# Mutating a minibinder against a Deltaproteobacteria hydrolase

Target sequence: MPSRLDRSRAALIVIDVQERLFPAMNEDSRERNLARLNALIAGARSLELPVIWTEQYPAGLGPTVGSVSDELDGLTPWPKTSFSCLGDAEIAQAVAATGRDQWLVAGMEAHICVLQTVHDLLQAQHDVHLIIDACWSRSPVDFQVGVERAVGMGAARSTTETALFELLGAAGGEAFKTISRRIR

Starting binder sequence: MTVQEILDAAFEAMREARRSSRDRRELFDAAMDVVHRQDPSPEQMATARYLFYFLAEDLAEDEEQ

Predicted complex (target, then binder):
């Protein structure tokens, strides 16, 4: 059962938001969810959450979308060829090294790499919050199935604003200002 | 060969095929022929199929000559 997010327990994972994959995502939400993801990253970083960031086969699918990599300045993406992020030993080690057991999950595709990462995080006894307005799939049906499957496994369905305000707990300070500005 | 090396070789075969074909199936087959020769595990095969199905579509639609 998902529990309320606690900034001392939480971390963010951003999955495979890459230049050659992103243009194929469902066009109705593609840009809106990009703005949401960038707000989520900015908010998570202002709250000093660890952030892990992945790229699927970047030699073929290219680097992370420029606006997203800008928000992640100072961090380095983890490349993978597995669908689940935890299927890569170095990424699994990076996840363990955070010491965090609450995971905000965002990225693409909701029904493939995202879903399989959610599955593996839940199997590892993490509390998982799927940030659906910062996720994508090419097909609305696949997106819906990915989200429904993740929730059925025990992930909390959430949004950027929901997660960030849960982490804040109260108004005030630099984190509150940053988050309020980005969410507008 | 590592998974990375298999995928790299397959992608190179696809790019070579793209010089003379815009047919998504031909591009996909060129990549997967390389993958198949390496006797991949079922998981490696699934990953490769997803990647090259997408990359073949993307490359076939590329407007560059």
């Amino acid at each position: 059962m998902p529990s309320r997010l606690d900034r001392s327990r939480a971390a963010l994972i951003v999955i495979d938001v890459q230049e050659r994959l992103f243009p194929a995502m469902n066009e109705d939400s593609r840009e809106r969810n990009l703005a949401r993801l960038n707000a989520l990253i900015a908010g998570a970083r202002s709250l000093e959450l660890p952030v892990i960031w992945t790229e699927q086969y970047p030699a073929g699918l290219g680097p992370t979308v420029g606006s997203v990599s800008d928000e992640l300045d100072g961090l380095t993406p983890w490349p993978k060829t597995s669908f689940s992020c935890l299927g890569d030993a170095e990424i699994a080690q990076a996840v363990a090294a955070t010491g965090r057991d609450q995971w905000l999950v965002a990225g693409m595709e909701a029904h493939i790499c995202v879903l399989q990462t959610v599955h593996d995080l839940l199997q590892a006894q993490h509390d998982v919050h799927l940030i659906i307005d910062a996720c994508w799939s090419r097909s609305p049906v696949d997106f819906q199935v990915g989200v429904e499957r993740a929730v059925g496994m025990g992930a909390a369905r959430s949004t950027t604003e929901t997660a960030l305000f849960e982490l804040l707990g109260a108004a005030g300070g630099e984190a509150f200002k940053t988050i309020s500005r980005r969410i507008r | 060969m590592t998974v990375q090396e298999i995928l790299d070789a397959a992608f190179e075969a696809m790019r070579e095929a793209r010089r003379s074909s815009r047919d998504r199936r031909e591009l996909f087959d060129a990549a997967m022929d390389v993958v198949h020769r390496q006797d991949p595990s079922p998981e490696q095969m699934a990953t490769a199929r997803y990647l090259f199905y997408f990359l073949a579509e993307d490359l076939a639609e590329d407007e560059e000559q």

The target was a hydrolase from a Deltaproteobacteria bacterium, and the binder had 65 residues. The site combined target loop residues, including R20, L21, Y57, T81, F83, E109 and I112, with a helical stretch around G60 and L61. Binder helix 1 lay against Y57, G60 and T81, while helix 3 reached from F83 to R20.

All structures and outcomes here were computed, and none was measured experimentally. Each candidate carried mutations in the binder and was compared with the incumbent, the best design up to that point.

## 1. L59V

L59V was predicted to be an affinity-neutral change. On helix 3, L59 had only grazed target R20, and the shorter valine made no lasting contact, so there was apparently little to lose. Binder Q4 picked up a contact with target Y57. The starting design remained the incumbent.

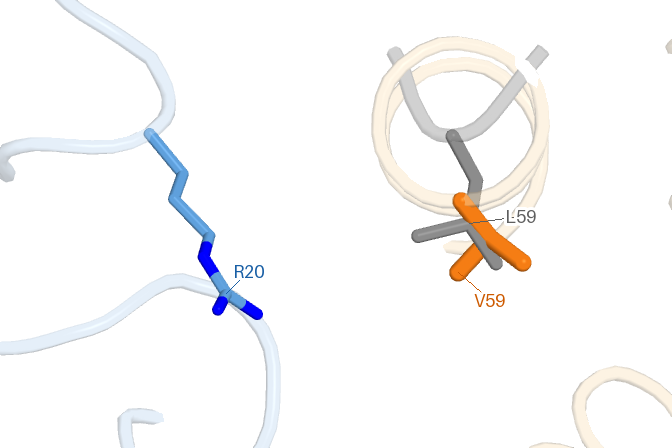
L59V near target R20, with the old side chain in gray, the new one in orange and target residues in blue. These views use one predicted model apiece and draw its polar contacts as dashes; the discussion ignores those that don't recur across predictions.

## 2. L55H

The L55H candidate was a far worse predicted binder than the incumbent and was dropped. L55 on helix 3 had rested against target G60 and L61, whereas the mutant could not be docked reliably. A polar imidazole probably suited this nonpolar patch poorly.

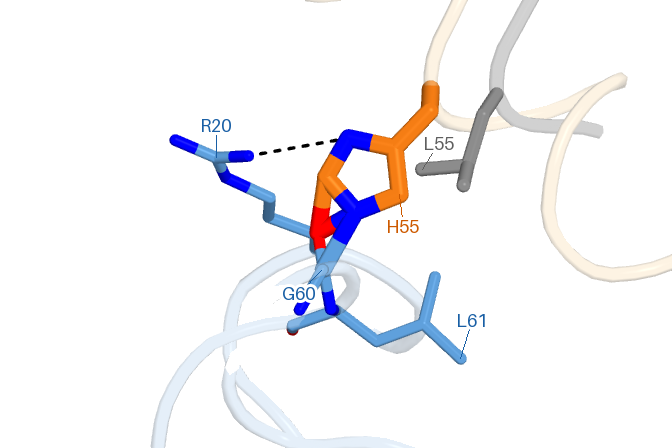
L55H with target R20, G60 and L61.

## 3. F11L and Y50T

Versus the incumbent, F11L with Y50T was predicted to bind about equally well. On helix 1, position 11 shifted from target G60 to Y57. On helix 3, threonine kept target F83 but lost the tyrosine's contact with I112 and hydrogen bond to E109.

Binder L51 also left target Y57 and L61, while binder R15 gained a hydrogen bond to the backbone of target A59. The gains may have offset the losses. Neither mutation was kept.

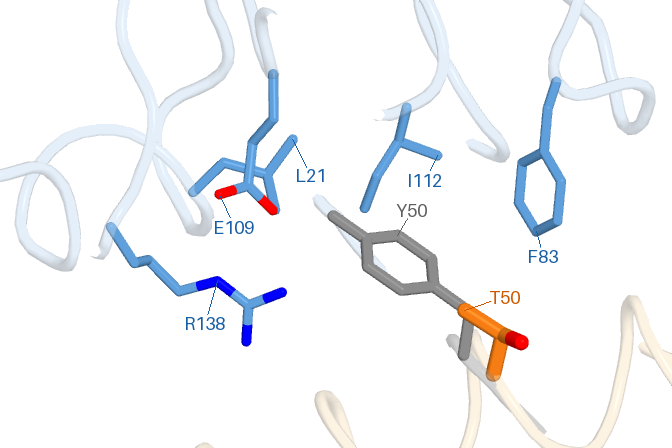
Y50T with target F83, E109 and I112.

## 4. Y50W and F54I

After Y50W and F54I, the binder was predicted to bind more tightly, and this candidate became the incumbent. Tryptophan retained the tyrosine's partners, including the hydrogen bond to target E109, and also reached L21, Q56 and L61. Its helix 3 neighbor, position 54, gave up target R20, A24 and L61 and kept only L21.

Binder Q4 and D58 gained packing against target Y57 and R20, respectively. The smaller isoleucine may have made room for the broad indole, but neither mutation was tested alone.

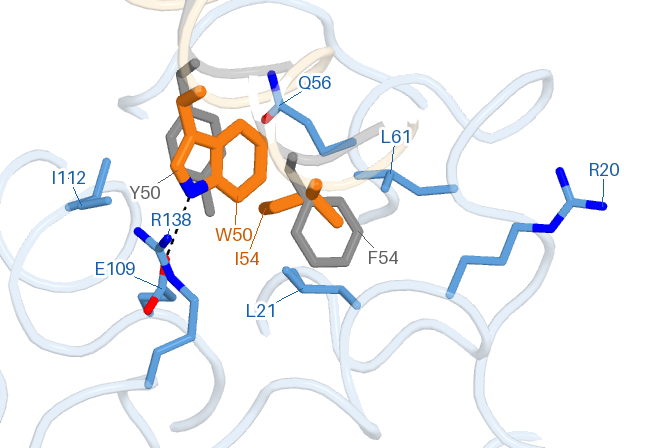
Y50W and F54I with target L21, Q56, L61 and E109.

## 5. F11V and Y53F

F11V with Y53F was predicted to disfavor complex formation strongly, and both were discarded. In the incumbent, F11 touched target Y57 and G60, but valine reached only Y57. Position 53 on helix 3 merely brushed target R138 with either ring, and binder D58 stopped packing against target R20.

Leucine at 11 had also missed G60 in candidate 3 without an overall penalty, so that lost contact did not fully explain the drop.

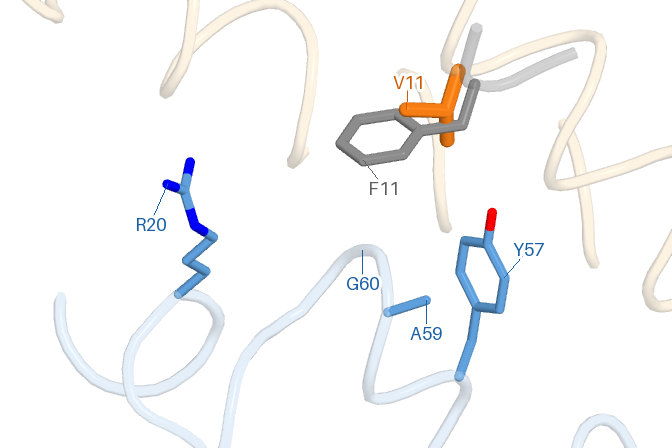
F11V with target Y57, A59 and G60.

## 6. V3H and D58E

In the modelled complex, V3H with D58E was affinity-neutral. Histidine on helix 1 preserved the valine's contact with target T81 and added a hydrogen bond to it. Glutamate on helix 3 kept both the packing and the salt bridge with target R20, as suited a swap between acids. The incumbent stayed.

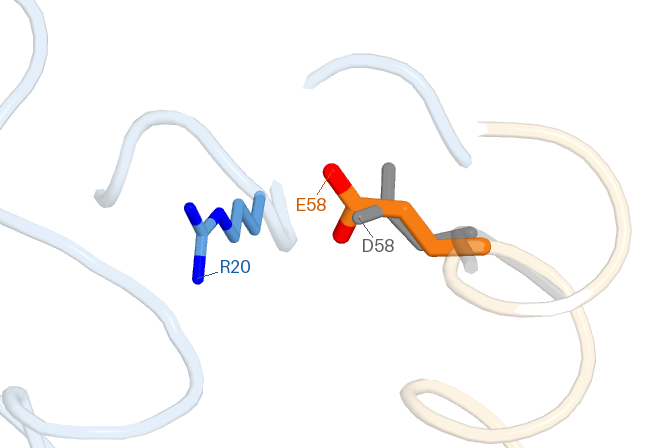
D58E with target R20.

## 7. L7I and E43V

The candidate with L7I and E43V was a much poorer predicted binder than the incumbent and was set aside. L7 on helix 1 had lain against target Y57 and T81, with a backbone hydrogen bond to Y57. E43 on helix 3 had only skimmed target S82 and F83.

No dependable binding mode emerged for the mutant. Both new residues were β-branched and could have strained their helices, but the cause remained unresolved.

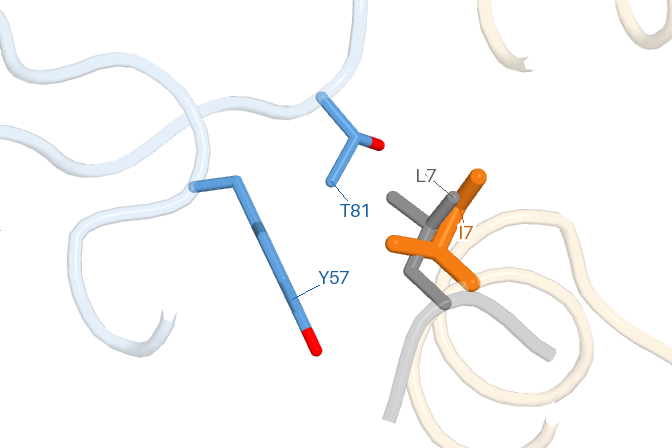
L7I with target Y57 and T81.

## 8. V3E and L7F

Against the incumbent, V3E with L7F was predicted to bind worse and was not retained. Glutamate stayed against target T81 and added a hydrogen bond, while phenylalanine preserved the leucine's contacts with target Y57 and T81. Only the packing of binder D58 against target R20 disappeared, so the contacts offered little explanation.

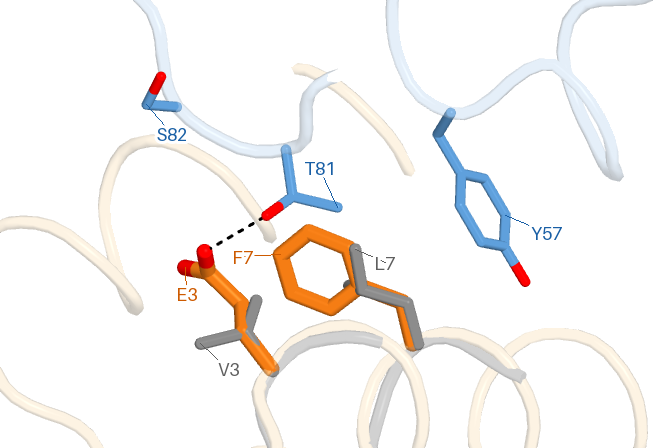
V3E and L7F with target Y57, T81 and S82.

## 9. V3I and L55I

After V3I and L55I, the binder was expected to bind much as before, and the incumbent stayed. Position 3 still met target T81, and position 55 still covered target G60 and L61. Binder F11 and I54 gained target A59 and L61, respectively, while binder Q4 lost target Y57. Unlike histidine, isoleucine kept position 55 aliphatic, which probably explained why it was tolerated.

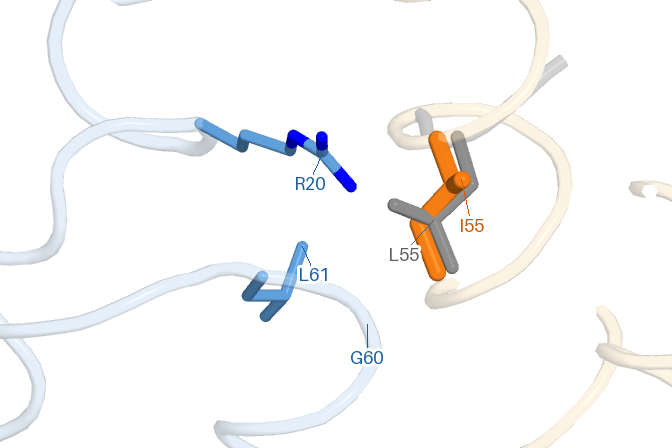
L55I with target G60 and L61.

## 10. D62E

D62E was predicted to leave complex formation essentially unaffected and was not adopted here. D62, in the loop after helix 3, had no persistent target contact, while the longer glutamate formed a salt bridge with target R20. Binder D58 already paired with that arginine, so another acid may have added little.

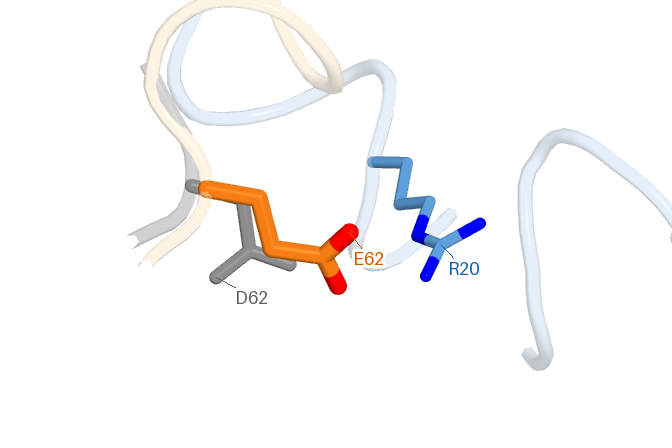
D62E with target R20.

## 11. T47R

T47R was computed to be affinity-neutral, leaving the incumbent in place. T47 on helix 3 had touched target F83 alone. Arginine extended the packing to target T81 and S82 and hydrogen-bonded to the T81 backbone. The cost of ordering and desolvating a long, charged side chain may have cancelled those gains.

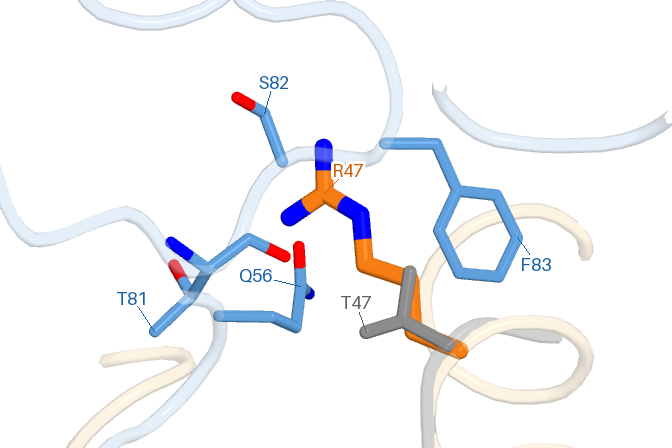
T47R with target T81, S82 and F83.

## 12. T47I

The T47I candidate was a better predicted binder than the incumbent and replaced it. Isoleucine kept the threonine's contact with target F83 and added S82. Together with the arginine result, this suggested that compact, nonpolar packing beside the F83 ring mattered more than reach.

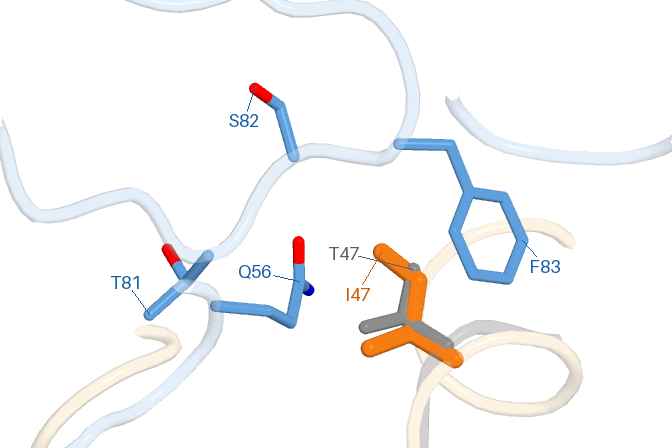
T47I with target S82 and F83.

## 13. I47T and I54A

Relative to the incumbent, I47T with I54A was predicted to bind far worse, and both were rejected. Returning to threonine surrendered target S82. Alanine lost the isoleucine's contact with target L21 and made only glancing contact with R138. The reversion undid the previous gain, and the size of the drop suggested that shrinking position 54 hurt too.

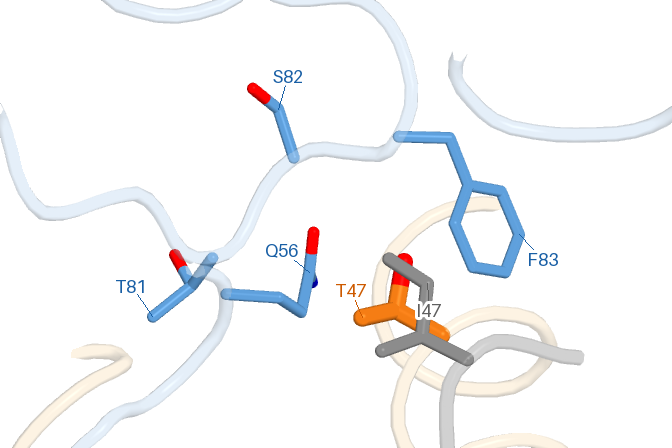
I47T with target T81, S82 and F83.

## 14. Q4K and W50Y

After Q4K and W50Y, the binder was predicted to bind about as tightly, so the incumbent stayed. On helix 1, Q4 had rested against target Y57, whereas lysine hardly reached Y57 or T81. Tyrosine lost target L21, Q56 and L61 but retained F83, I112 and the hydrogen bond to E109. This cautioned against crediting tryptophan alone for the gain in candidate 4.

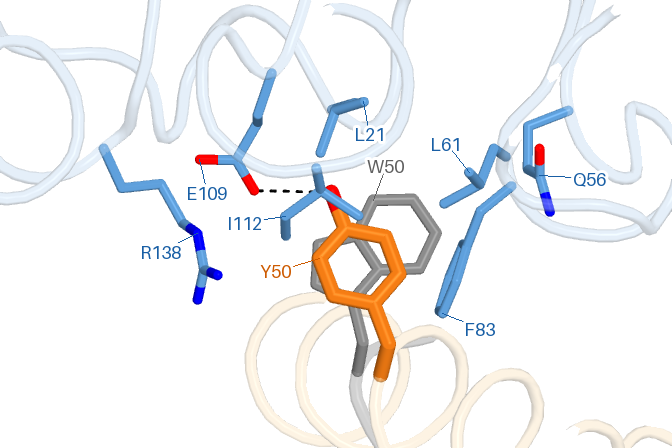
W50Y with target L21, Q56, L61, F83, E109 and I112.

## 15. L7W and H36R

L7W with H36R was computed to favor complex formation, and both were carried forward. Tryptophan kept the leucine's packing against target Y57 and T81 and the backbone hydrogen bond to Y57. Position 36 on helix 2 had no stable target contact before or after.

The indole may have covered the same partners more fully. However, phenylalanine had brought no gain alongside V3E, and an indirect effect of R36 could not be excluded.

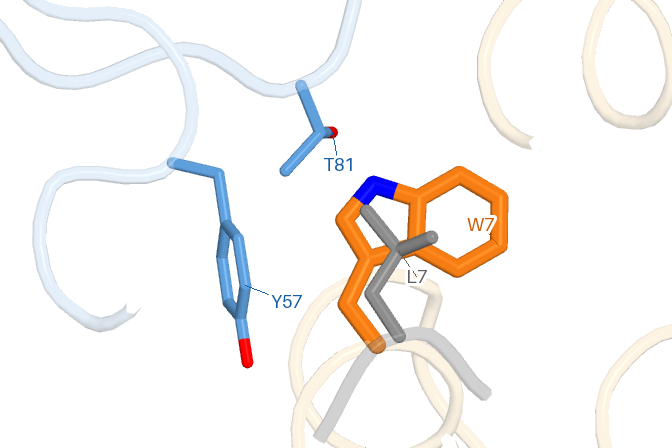
L7W with target Y57 and T81.

## 16. D58A and D62E

For the modelled complex, D58A with D62E was affinity-enhancing, and this candidate became the incumbent. Alanine gave up the salt bridge to target R20 but still packed against it, while position 62, previously unengaged, supplied the bridge instead.

D62E alone had been neutral on an earlier incumbent. The benefit may therefore have come from helix-favoring alanine, or from relocating the charge rather than doubling it.

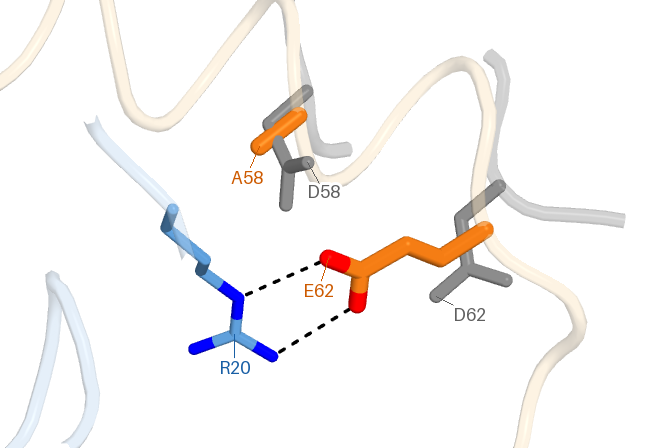
D58A and D62E with target R20.

## 17. V3I and E62N

The candidate with V3I and E62N was a worse predicted binder than the incumbent and was dropped. Isoleucine met target T81 as valine had. Uncharged asparagine lost the salt bridge to target R20, and binder A58 also parted from that arginine. Since V3I had been tolerated in candidate 9, leaving R20 unpaired was the more plausible cause.

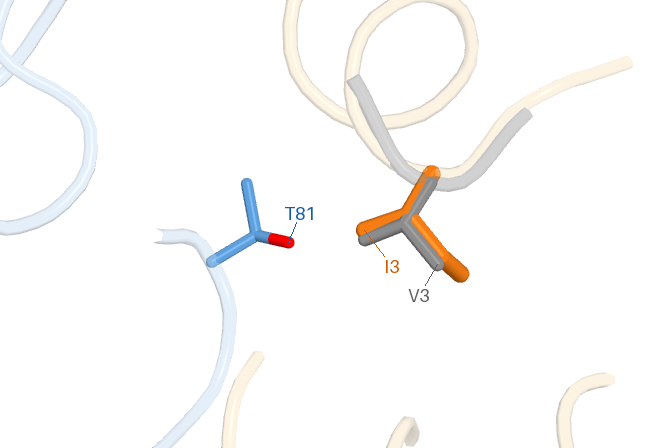
V3I with target T81.

## 18. W50M and I54R

Versus the incumbent, W50M with I54R was predicted to bind much worse, and neither was kept. Methionine retained only target F83, losing L21, Q56, L61, I112 and the hydrogen bond to E109. Arginine still touched target L21 and formed a salt bridge with E109, but sat near the like charge of target R138. Binder E57 gained a salt bridge to R138.

Threonine at 50 had been tolerated alongside F11L while F54 was present. Repulsion, or losing nonpolar bulk at both 50 and 54, therefore seemed a better explanation than methionine alone.

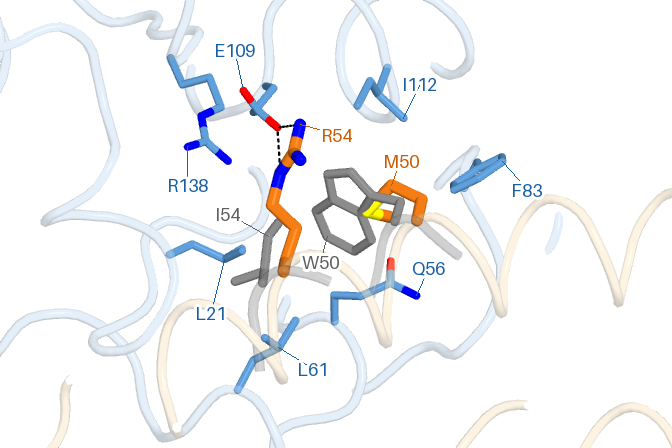
W50M and I54R with target L21, F83, E109 and R138.

## The final design and what the predictions favored

Final binder sequence: MTVQEIWDAAFEAMREARRSSRDRRELFDAAMDVVRRQDPSPEQMAIARWLFYILAEALAEEEEQ

Candidate 16 was the best overall, carrying L7W, H36R, T47I, Y50W, F54I, D58A and D62E. It was predicted to bind far better than the starting design, with a confidently modelled interface.

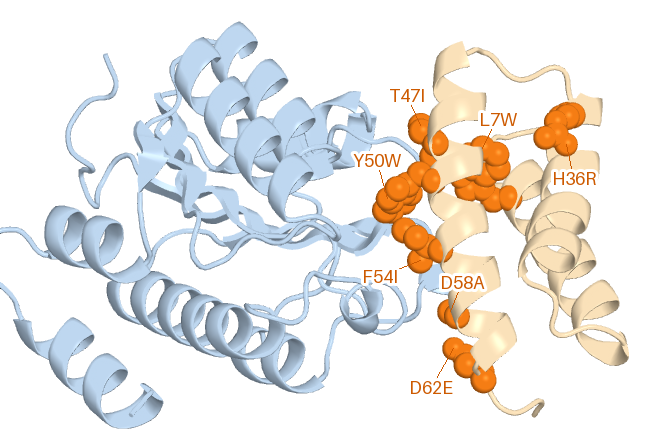
The final complex, with the target in pale blue, the binder in pale orange and side chains that differ from the start as orange spheres.

The predictions favored a largely nonpolar face on binder helix 3. This meant isoleucine at 47 against target S82 and F83, and tryptophan or tyrosine at 50 reaching F83, I112 and E109. It also meant leucine at 51 against target Y57 and L61, a sizeable hydrophobe at 54 on L21, and leucine or isoleucine at 55 over G60 and L61.

On helix 1, the preferred design placed W7 against target Y57 and T81, D8 in a hydrogen bond with Y57, and F11 over G60. Binder position 3 was more permissive. Target R20 appeared to want an acidic partner, best supplied by binder E62 with alanine at 58.

The predictions argued against histidine at 55 and, from paired mutations only, against alanine or arginine at 54, valine at 11, isoleucine at 7 and leaving target R20 without an acid. Extra hydrogen bonds or salt bridges did not by themselves ensure tighter predicted binding.